# A nanobody against a HicA family toxin

The target, an addiction module toxin of the HicA family from an unclassified Nitrospira: MKYRDFLKVLTANGFVEIRQESRHHQFEGYVDGKRRMVTAAYSQPGEDIKPRNLASMIRQSGLPKKLFD

The starting nanobody: EVQLVESGGGVVQPGGSLRLSCAASGFTSSINTMYWYRQAAGIERELIASILFDGRTNYVDSVKGRFTISRDNSENTMYLQMNSLRAEDTGLYYCAAAIILRSESYYKAYWGQGTLVTVSS

The two are predicted to dock like this:
């Protein structure tokens, strides 16, 4: 999965980028009545996401894992 | 060019009501989620309410039961009905929208300029 594919799902589900510092992009959303923050570290949105980083970002989001299949 | 324009801010007494509007234009693709943020002096901008395309809503605890977000997808317009206003609700209210343009691969946030709400006794 590439960052642009992950971000398409993330931003379609109520997340918005609120800050960027270097390659660190911070996204804010609201899931199950709770504020969530997702940090995505990339320089180009076409980069491949390492499986460990994908799992971490999905956990941060609080969104159902199946949305990212 | 994408534009979001807020309106409806003003000065109101505690316990009063205001209705904010946000009209989005300048694009040919869909809006997904629309948001209200507020910023009080000296504080970081905070998300207070959101509404998804399908009508699902989220609110922070401090506004639940007092504020109601709604949207009209045919007009690309979002509203915030604010009731039982308190001095703590004073601030700049910004709308934001998740929009995907033809040249983009994911939704990006577009922001309005803000509308001032002052609740003074």
């Amino acid at each position: 999965m590439k960052y642009r594919d992950f971000l398409k799902v993330l931003t379609a589900n109520g997340f918005v980028e609120i800050r960027q510092e270097s390659r660190h992009h911070q996204f804010e959303g609201y899931v199950d009545g709770k504020r969530r923050m997702v940090t995505a570290a990339y320089s180009q949105p076409g980069e491949d996401i390492k499986p460990r980083n994908l799992a971490s970002m999905i956990r941060q989001s609080g969104l159902p894992k199946k949305l990212f299949d | 060019e994408v534009q979001l324009v807020e309106s409806g801010g003003g000065v109101v007494q505690p316990g009063g009501s205001l209705r904010l509007s946000c009209a989005a234009s300048g694009f040919t693709s869909s809006i997904n989620t629309m948001y209200w943020y507020r910023q009080a002096a000296g504080i970081e901008r905070e998300l207070i309410a959101s509404i998804l395309f399908d009508g699902r809503t989220n609110y922070v605890d401090s506004v639940k039961g007092r504020f109601t977000i709604s949207r009209d997808n045919s007009e690309n317009t979002m509203y915030l009905q604010m009731n039982s206003l308190r001095a703590e609700d004073t601030g700049l209210y910004y709308c934001a929208a998740a929009i995907i343009l033809r040249s983009e691969s994911y939704y990006k946030a577009y922001w309005g300029q803000g509308t001032l709400v002052t609740v003074s006794s």

The site spans a target helix from Arg4 to Asn13, a loop at Gly14 and Phe15, and strands carrying Val16 to Ile18 and Glu28 to Tyr30. All structures and binding effects here are computed, not measured. Numbering is sequential along each chain, and residues belong to the binder unless assigned to the target.

## CDR3 and CDR1 across the helix, loop and strand

The first candidate is Ala109→Ser, in CDR3, where alanine rests on target Val16. As far as predicted binding goes, the replacement is strongly detrimental. Serine hydrogen-bonds to the backbone of target Glu17 but leaves Val16, and Ser105 loses target Arg4. The new bond may not repay the lost packing.

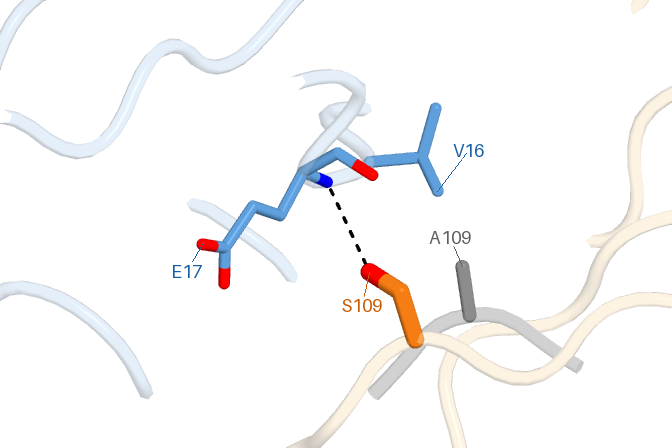
Ala109→Ser beside target Val16 and Glu17, with the old side chain gray, the new one orange and target residues blue. Each close-up shows one of several predicted models, with close polar atoms joined by dashes; the discussion ignores those that don't recur across predictions.

Tyr35 in CDR1 bonds to the backbone of target Gly14 and Phe15, while Tyr106 and Tyr107 lie along the helix. The binder is modified through Tyr35→Arg, Tyr106→Phe and Tyr107→Val, and its predicted affinity falls sharply. No reliable pose emerges, so contacts cannot apportion the blame.

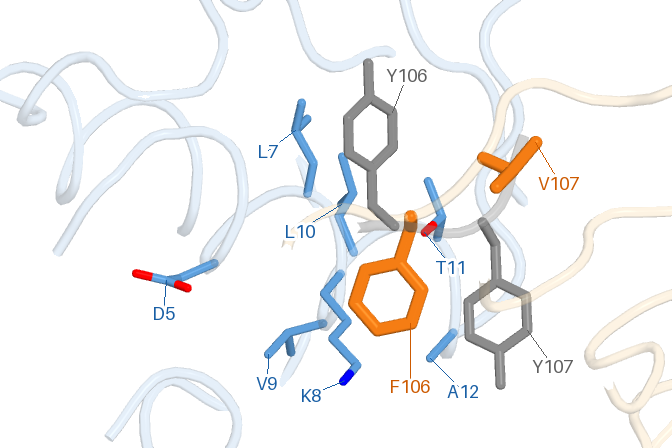
Tyr106→Phe and Tyr107→Val, laid onto the earlier pose, by target Leu7, Lys8, Thr11 and Ala12.

Next, Tyr35→Phe removes the hydroxyl facing the loop, alongside Ile100→Leu and Ser105→Asn, whose original residues graze target Lys8 and touch target Arg4, respectively. Here's the takeaway: predicted binding improves, and all three are carried forward. Phe35 lies against target Gly14, Phe15 and Val16, and Thr33 now bonds to that glycine's backbone. Framework Leu47 gains a backbone bond to target Tyr30. Leu100 makes no lasting contact and Asn105 stays on target Arg4, so position 35 looks the likeliest contributor, though it is not isolated here.

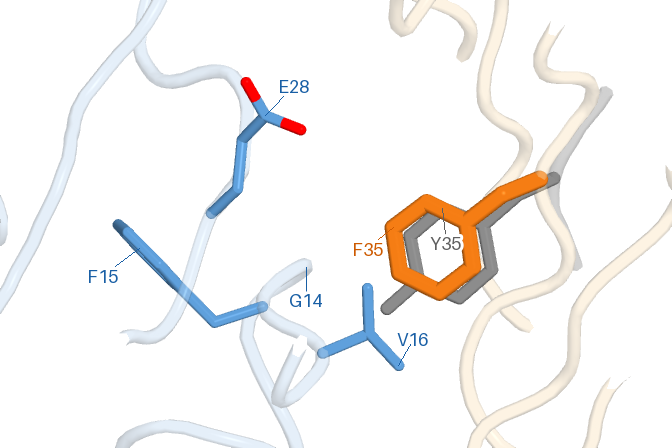
Tyr35→Phe among target Gly14, Phe15, Val16 and Glu28.

Thr33→Met, Phe35→Tyr and Ala109→Ser together alter residues covering target Gly14 to Val16. For modelled binding, the set is very harmful. The binder cannot be placed with confidence; methionine may be too long for threonine's place against the loop, but that is conjecture.

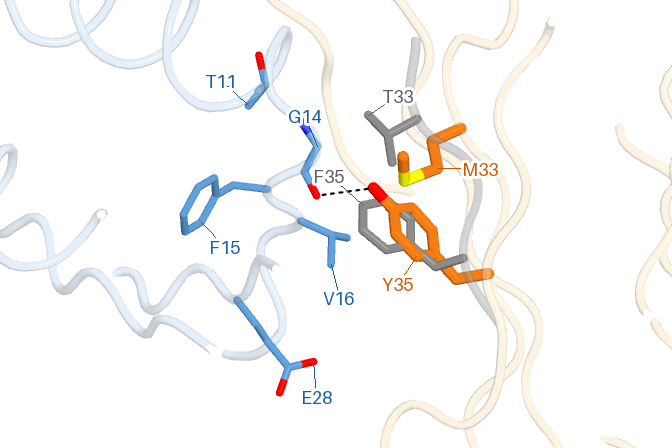
Phe35→Tyr and Thr33→Met near target Thr11 and Gly14 to Val16.

## CDR2 and the start of the helix

Ser50 and Tyr59 in CDR2 only brush target Tyr30, whereas Tyr106 nestles among target Arg4, Leu7, Lys8 and Pro45. With Ser50→Thr, Tyr59→Ser and Tyr106→Arg, expected affinity drops steeply. The CDR2 pair remains peripheral, and Arg106 finds no stable partner. A positive charge plausibly suits this basic patch poorly.

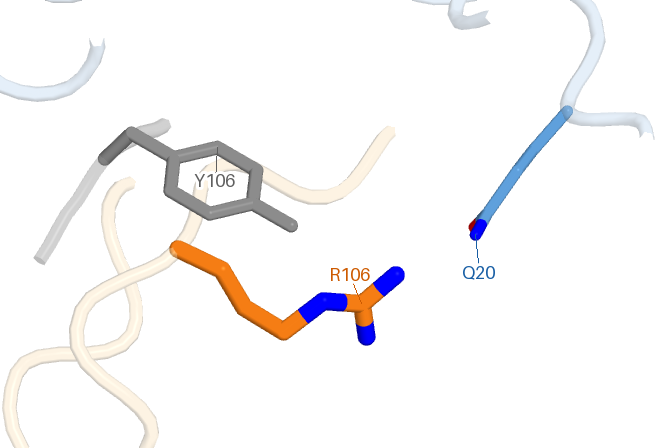
Tyr106→Arg with target Gln20, the old binder laid onto the new pose.

Tyr106→Val shrinks that same aromatic residue, and Leu52→Arg lengthens one that skims target Gly14. The upshot is that computed binding deteriorates greatly. Arg52 bonds to target Asn13, but Val106 reaches only target Arg4, suggesting that valine is too short to cover the patch.

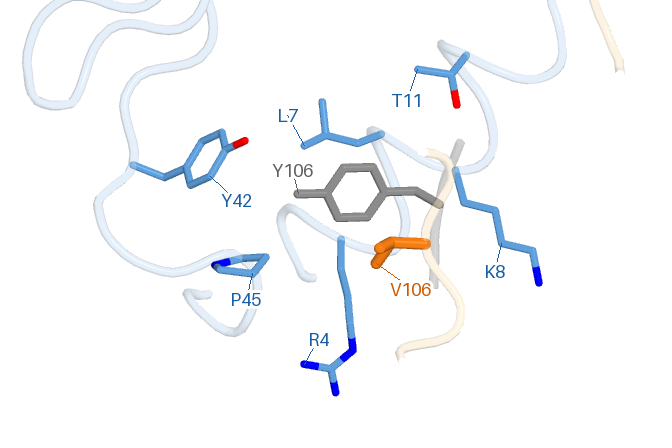
Tyr106→Val among target Arg4, Leu7, Lys8, Tyr42 and Pro45.

## The end of the helix and the adjoining loop

Phe35→Tyr and Ala109→Ser add hydroxyls to two residues touching target Val16. In terms of predicted binding, the pair is highly unfavorable. Both bond to the target backbone, at Phe15 and Glu17, yet Thr33 loses its bond to target Gly14. The new bonds seem to come at the expense of existing ones.

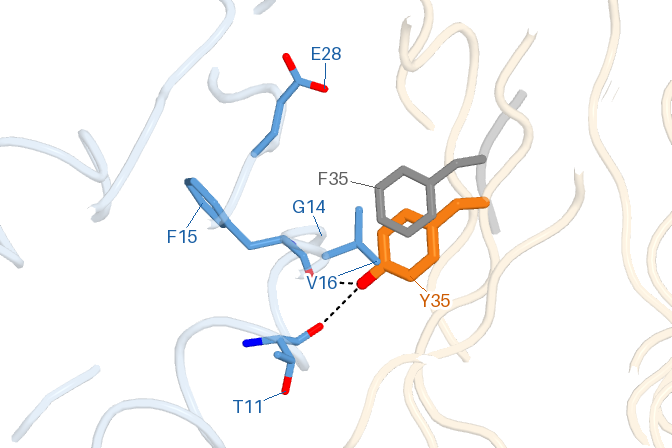
Phe35→Tyr beside target Gly14, Phe15 and Val16.

Asn32 in CDR1 touches target Ala12 and bonds to its backbone. The binder changes through Asn32→Ile alone, and its modelled affinity plunges. Isoleucine keeps the touch but cannot make the bond, and Thr33 switches its bond from target Gly14 to Thr11. Helix ends expose carbonyls, which probably favor a polar neighbor.

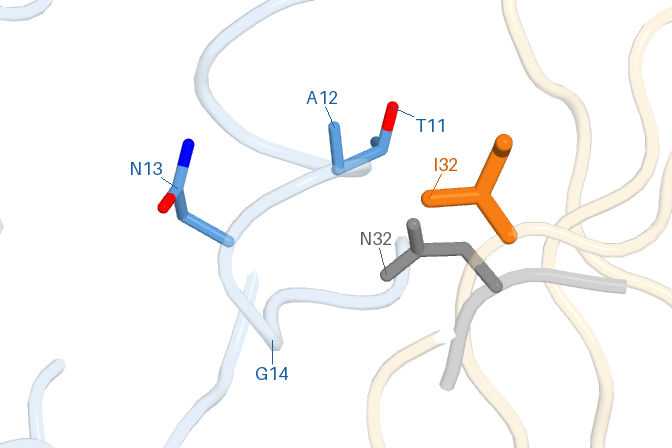
Asn32→Ile by target Thr11 to Gly14.

Phe35→Tyr now comes by itself, on the ring covering target Gly14 to Val16. The verdict: predicted binding is far weaker. Tyrosine bonds to the backbone of target Phe15 but stops packing against that residue. Thr33 loses its bond to target Gly14, and framework Glu44 its salt bridge to target Arg19. This isolates the hydroxyl as the liability, perhaps because accommodating it disturbs a close fit.

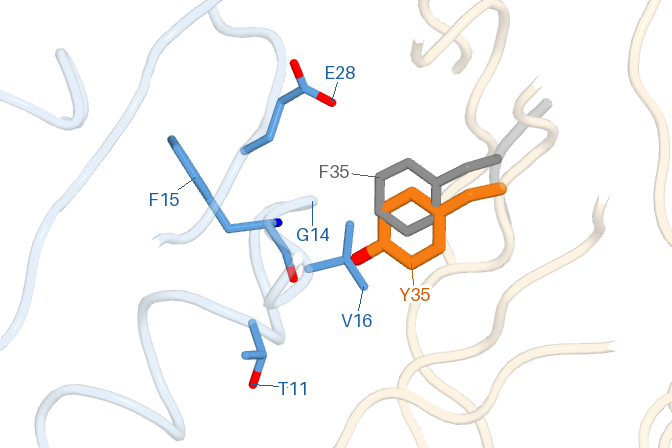
Phe35→Tyr with target Thr11, Gly14, Phe15, Val16 and Glu28.

Tyr59→Phe, Tyr107→Arg and Ala109→Gly alter, in turn, a glancing contact with target Tyr30, a hold on target Thr11 and Ala12, and a methyl on target Val16. As far as computed binding goes, they are severely detrimental. Phe59 stays marginal, Arg107 disengages and Gly109 hardly reaches the strand, so lost packing is a reasonable explanation.

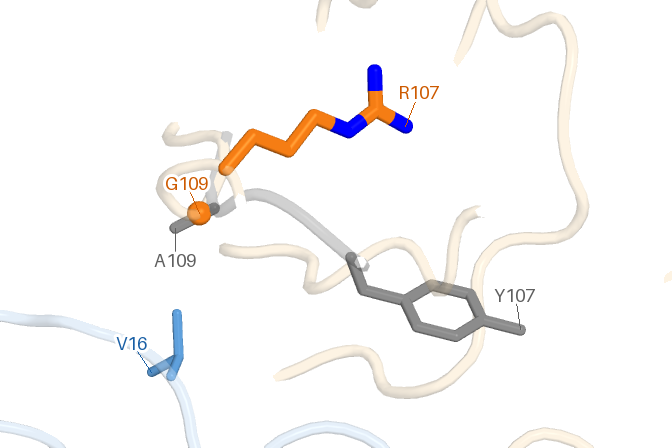
Tyr107→Arg and Ala109→Gly with target Val16, the old binder laid onto the new pose.

Ala98 in CDR3 lies just within reach of target Thr11 and Phe15. With Ala98→Phe, predicted affinity falls a long way. There is no trustworthy pose to inspect, but the space probably cannot hold a ring.

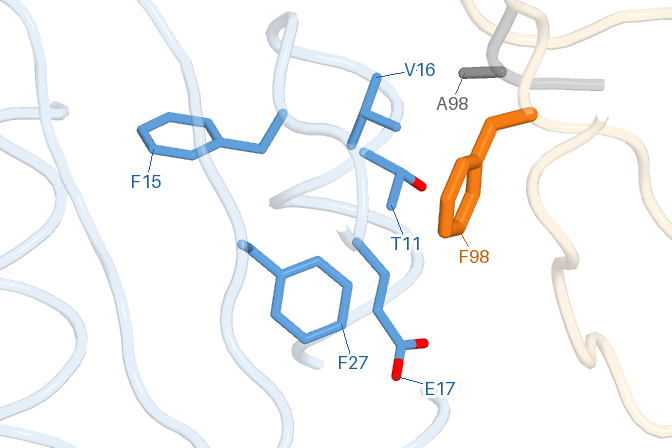
Ala98→Phe near target Thr11, Phe15, Val16 and Phe27.

Asn32→Asp replaces the amide bonded to target Ala12, and Leu52→Ile reshapes the side chain skimming target Gly14. The takeaway is that modelled binding deteriorates markedly. Ile52 meets target Asn13, but Asp32 nearly leaves target Ala12, and Tyr106 slips off target Leu7 and Lys8. Aspartate cannot donate a hydrogen bond and may be repelled by the helix's carbonyls.

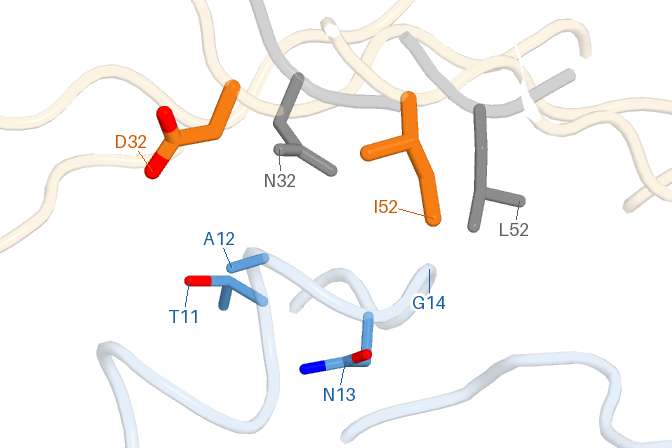
Asn32→Asp and Leu52→Ile along target Thr11 to Gly14.

## Along the face of the helix

Asn32→Ile, Tyr106→Glu and Ala109→Val change the contacts with the target's Ala12, Arg4 patch and Val16. For expected binding, the combination is very damaging. No convincing pose results, and since Ile32 was costly alone, we learn little about the other two.

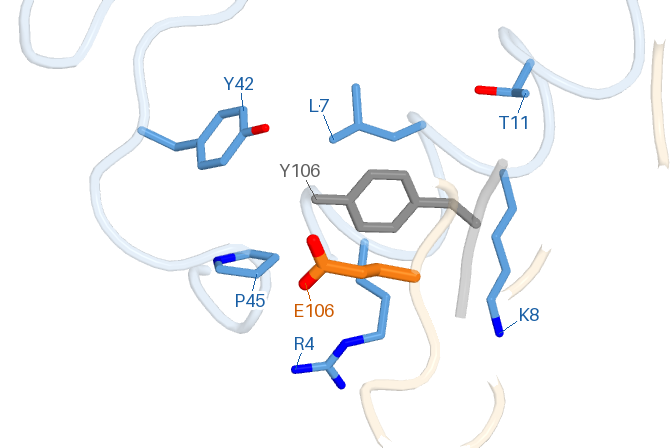
Tyr106→Glu among target Arg4, Leu7, Lys8 and Pro45.

The binder is next modified through Asn32→Val, Tyr107→His and Ala109→Leu, at residues touching target Thr11, Ala12 and Val16, and its predicted affinity falls heavily. The pose is again uncertain. Losing the amide at 32 and crowding the strand at 109 are both possible causes.

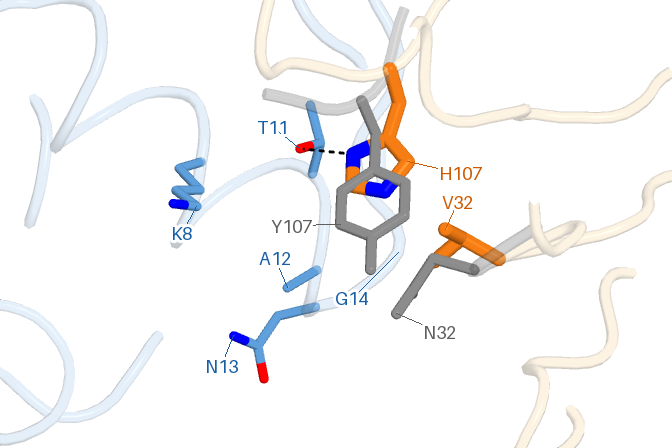
Tyr107→His and Asn32→Val near target Lys8, Thr11 and Ala12.

Tyr106→Phe takes just the hydroxyl from the ring on target Arg4, Leu7, Lys8 and Pro45. Here, computed binding deteriorates, though less drastically. Phenylalanine keeps those neighbors, while distant bonds from Leu47 to target Tyr30 and Asn58 to target Gly33 disappear. The local contacts do not explain the loss.

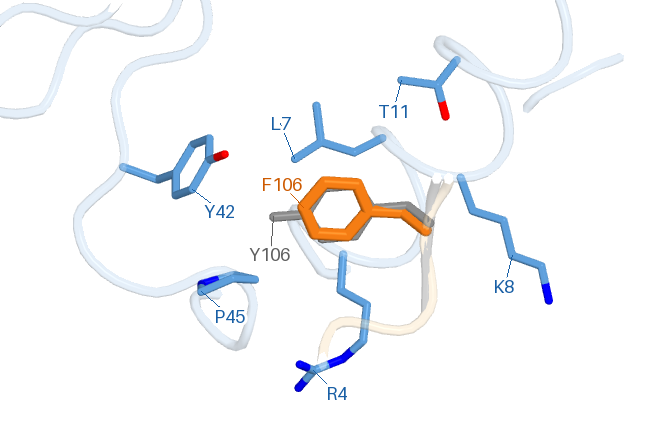
Tyr106→Phe among target Arg4, Leu7, Lys8, Tyr42 and Pro45.

Thr33→Ser trims the residue bonded to target Gly14, and Tyr107→Val the one on target Thr11 and Ala12. As far as predicted binding goes, the pair is beneficial and gives the best design so far. Ser33 bonds to the backbone of both target Thr11 and Gly14, and Val107 sits against target Lys8 and Thr11. Asn32 trades its bond to target Ala12 for one to Thr11, and Arg56 bonds to target Asn13. Smaller side chains may let the helix settle closer, though neither can be credited alone.

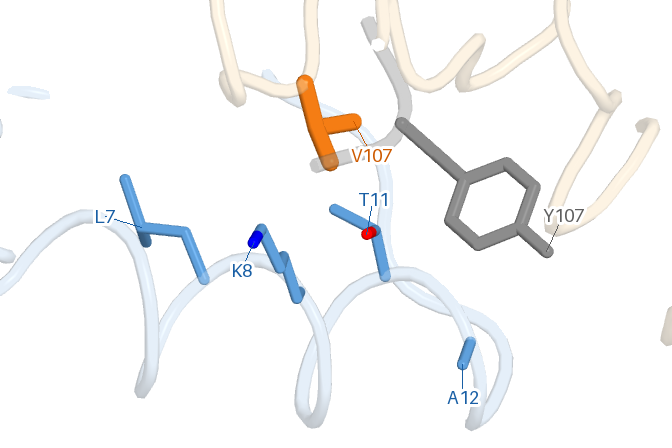
Tyr107→Val against target Leu7, Lys8, Thr11 and Ala12.

## The loop and the strands

Ser33 now bridges helix and loop, with Phe35 on target Gly14 to Val16. Under Ser33→Thr and Phe35→Tyr, modelled affinity falls sharply. Tyr35 again bonds to target Phe15, while Thr33 bonds only to target Thr11 and Arg56 releases target Asn13. Given its earlier showing, tyrosine could account for the drop.

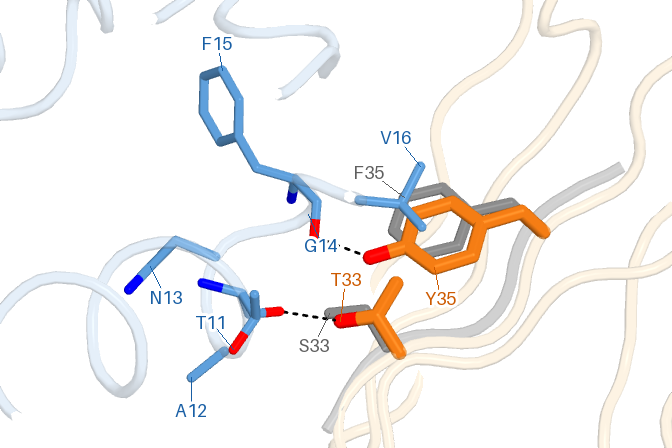
Phe35→Tyr and Ser33→Thr along target Thr11 to Val16.

Ala109→Ser returns, with the alanine now resting on target Glu17. The takeaway this time: predicted binding holds about steady, and alanine stays. Ser109 and Trp111 both bond to that glutamate's backbone. Unlike in the first candidate, there is no packing on target Val16 to forfeit, which may explain the tolerance.

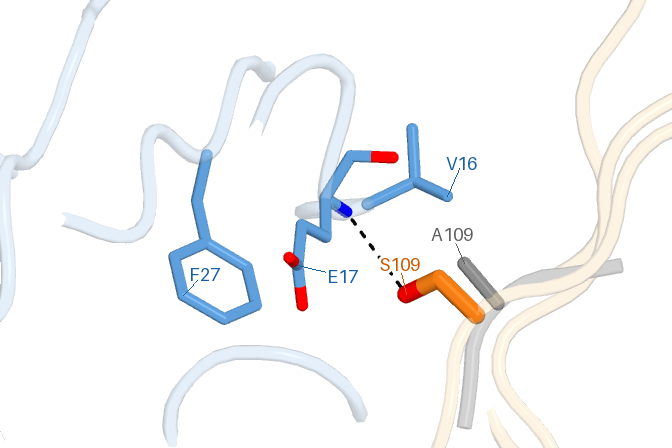
Ala109→Ser beside target Val16, Glu17 and Phe27.

Asn58 in CDR2 leans on target Tyr30 and bonds to its backbone. The binder is modified through Asn58→Val, and its predicted affinity rises, so valine is kept. It retains the packing without the bond, while Ser33 and the Phe53 backbone gain bonds to target Ala12. A compact nonpolar group probably suits the aromatic neighbor and costs less to desolvate.

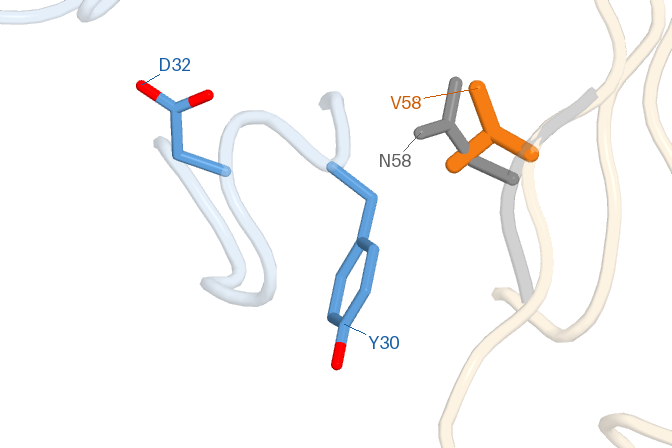
Asn58→Val near target Tyr30 and Asp32.

## The whole interface

The best design overall carries Tyr35→Phe, Ile100→Leu, Ser105→Asn, Thr33→Ser, Tyr107→Val and Asn58→Val. It is predicted to bind far better than the start, with a confidently modelled interface.

Its sequence: EVQLVESGGGVVQPGGSLRLSCAASGFTSSINSMFWYRQAAGIERELIASILFDGRTVYVDSVKGRFTISRDNSENTMYLQMNSLRAEDTGLYYCAAAILLRSENYVKAYWGQGTLVTVSS

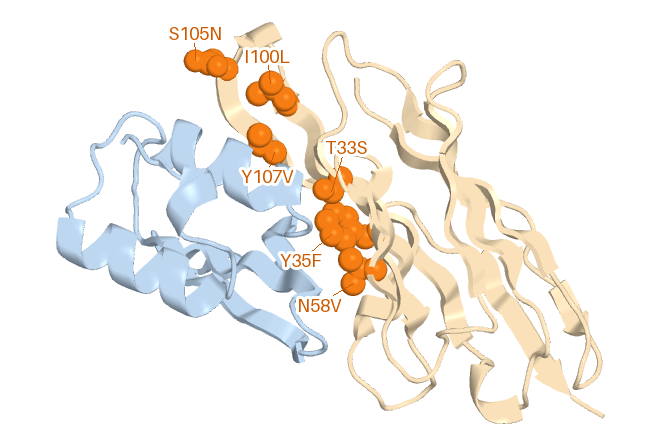
The final complex, target pale blue and binder pale orange, with side chains that differ from the start as orange spheres.

The predictions favor small, neutral hydrogen-bond donors, Asn32 and Ser33, against the backbone where the target helix ends. They favor nonpolar packing from Phe35 on target Gly14 to Val16 and from Val58 on target Tyr30. In CDR3 they favor Val107, alongside Ser33, on target Lys8 and Thr11, and tyrosine at 106, which ends up against target Pro45 and bonded to target Tyr42. Positions 98 and 109 do best as alanine, with serine at 109 tolerated only in the later setting.

They disfavor a hydroxyl on the ring at 35, isoleucine at 32 and a bulky ring at 98. Charges at 32, 106 and 107 also fare poorly, although only combined replacements test them. On this surface, an added hydrogen bond seems worth little if it disturbs the packing around it.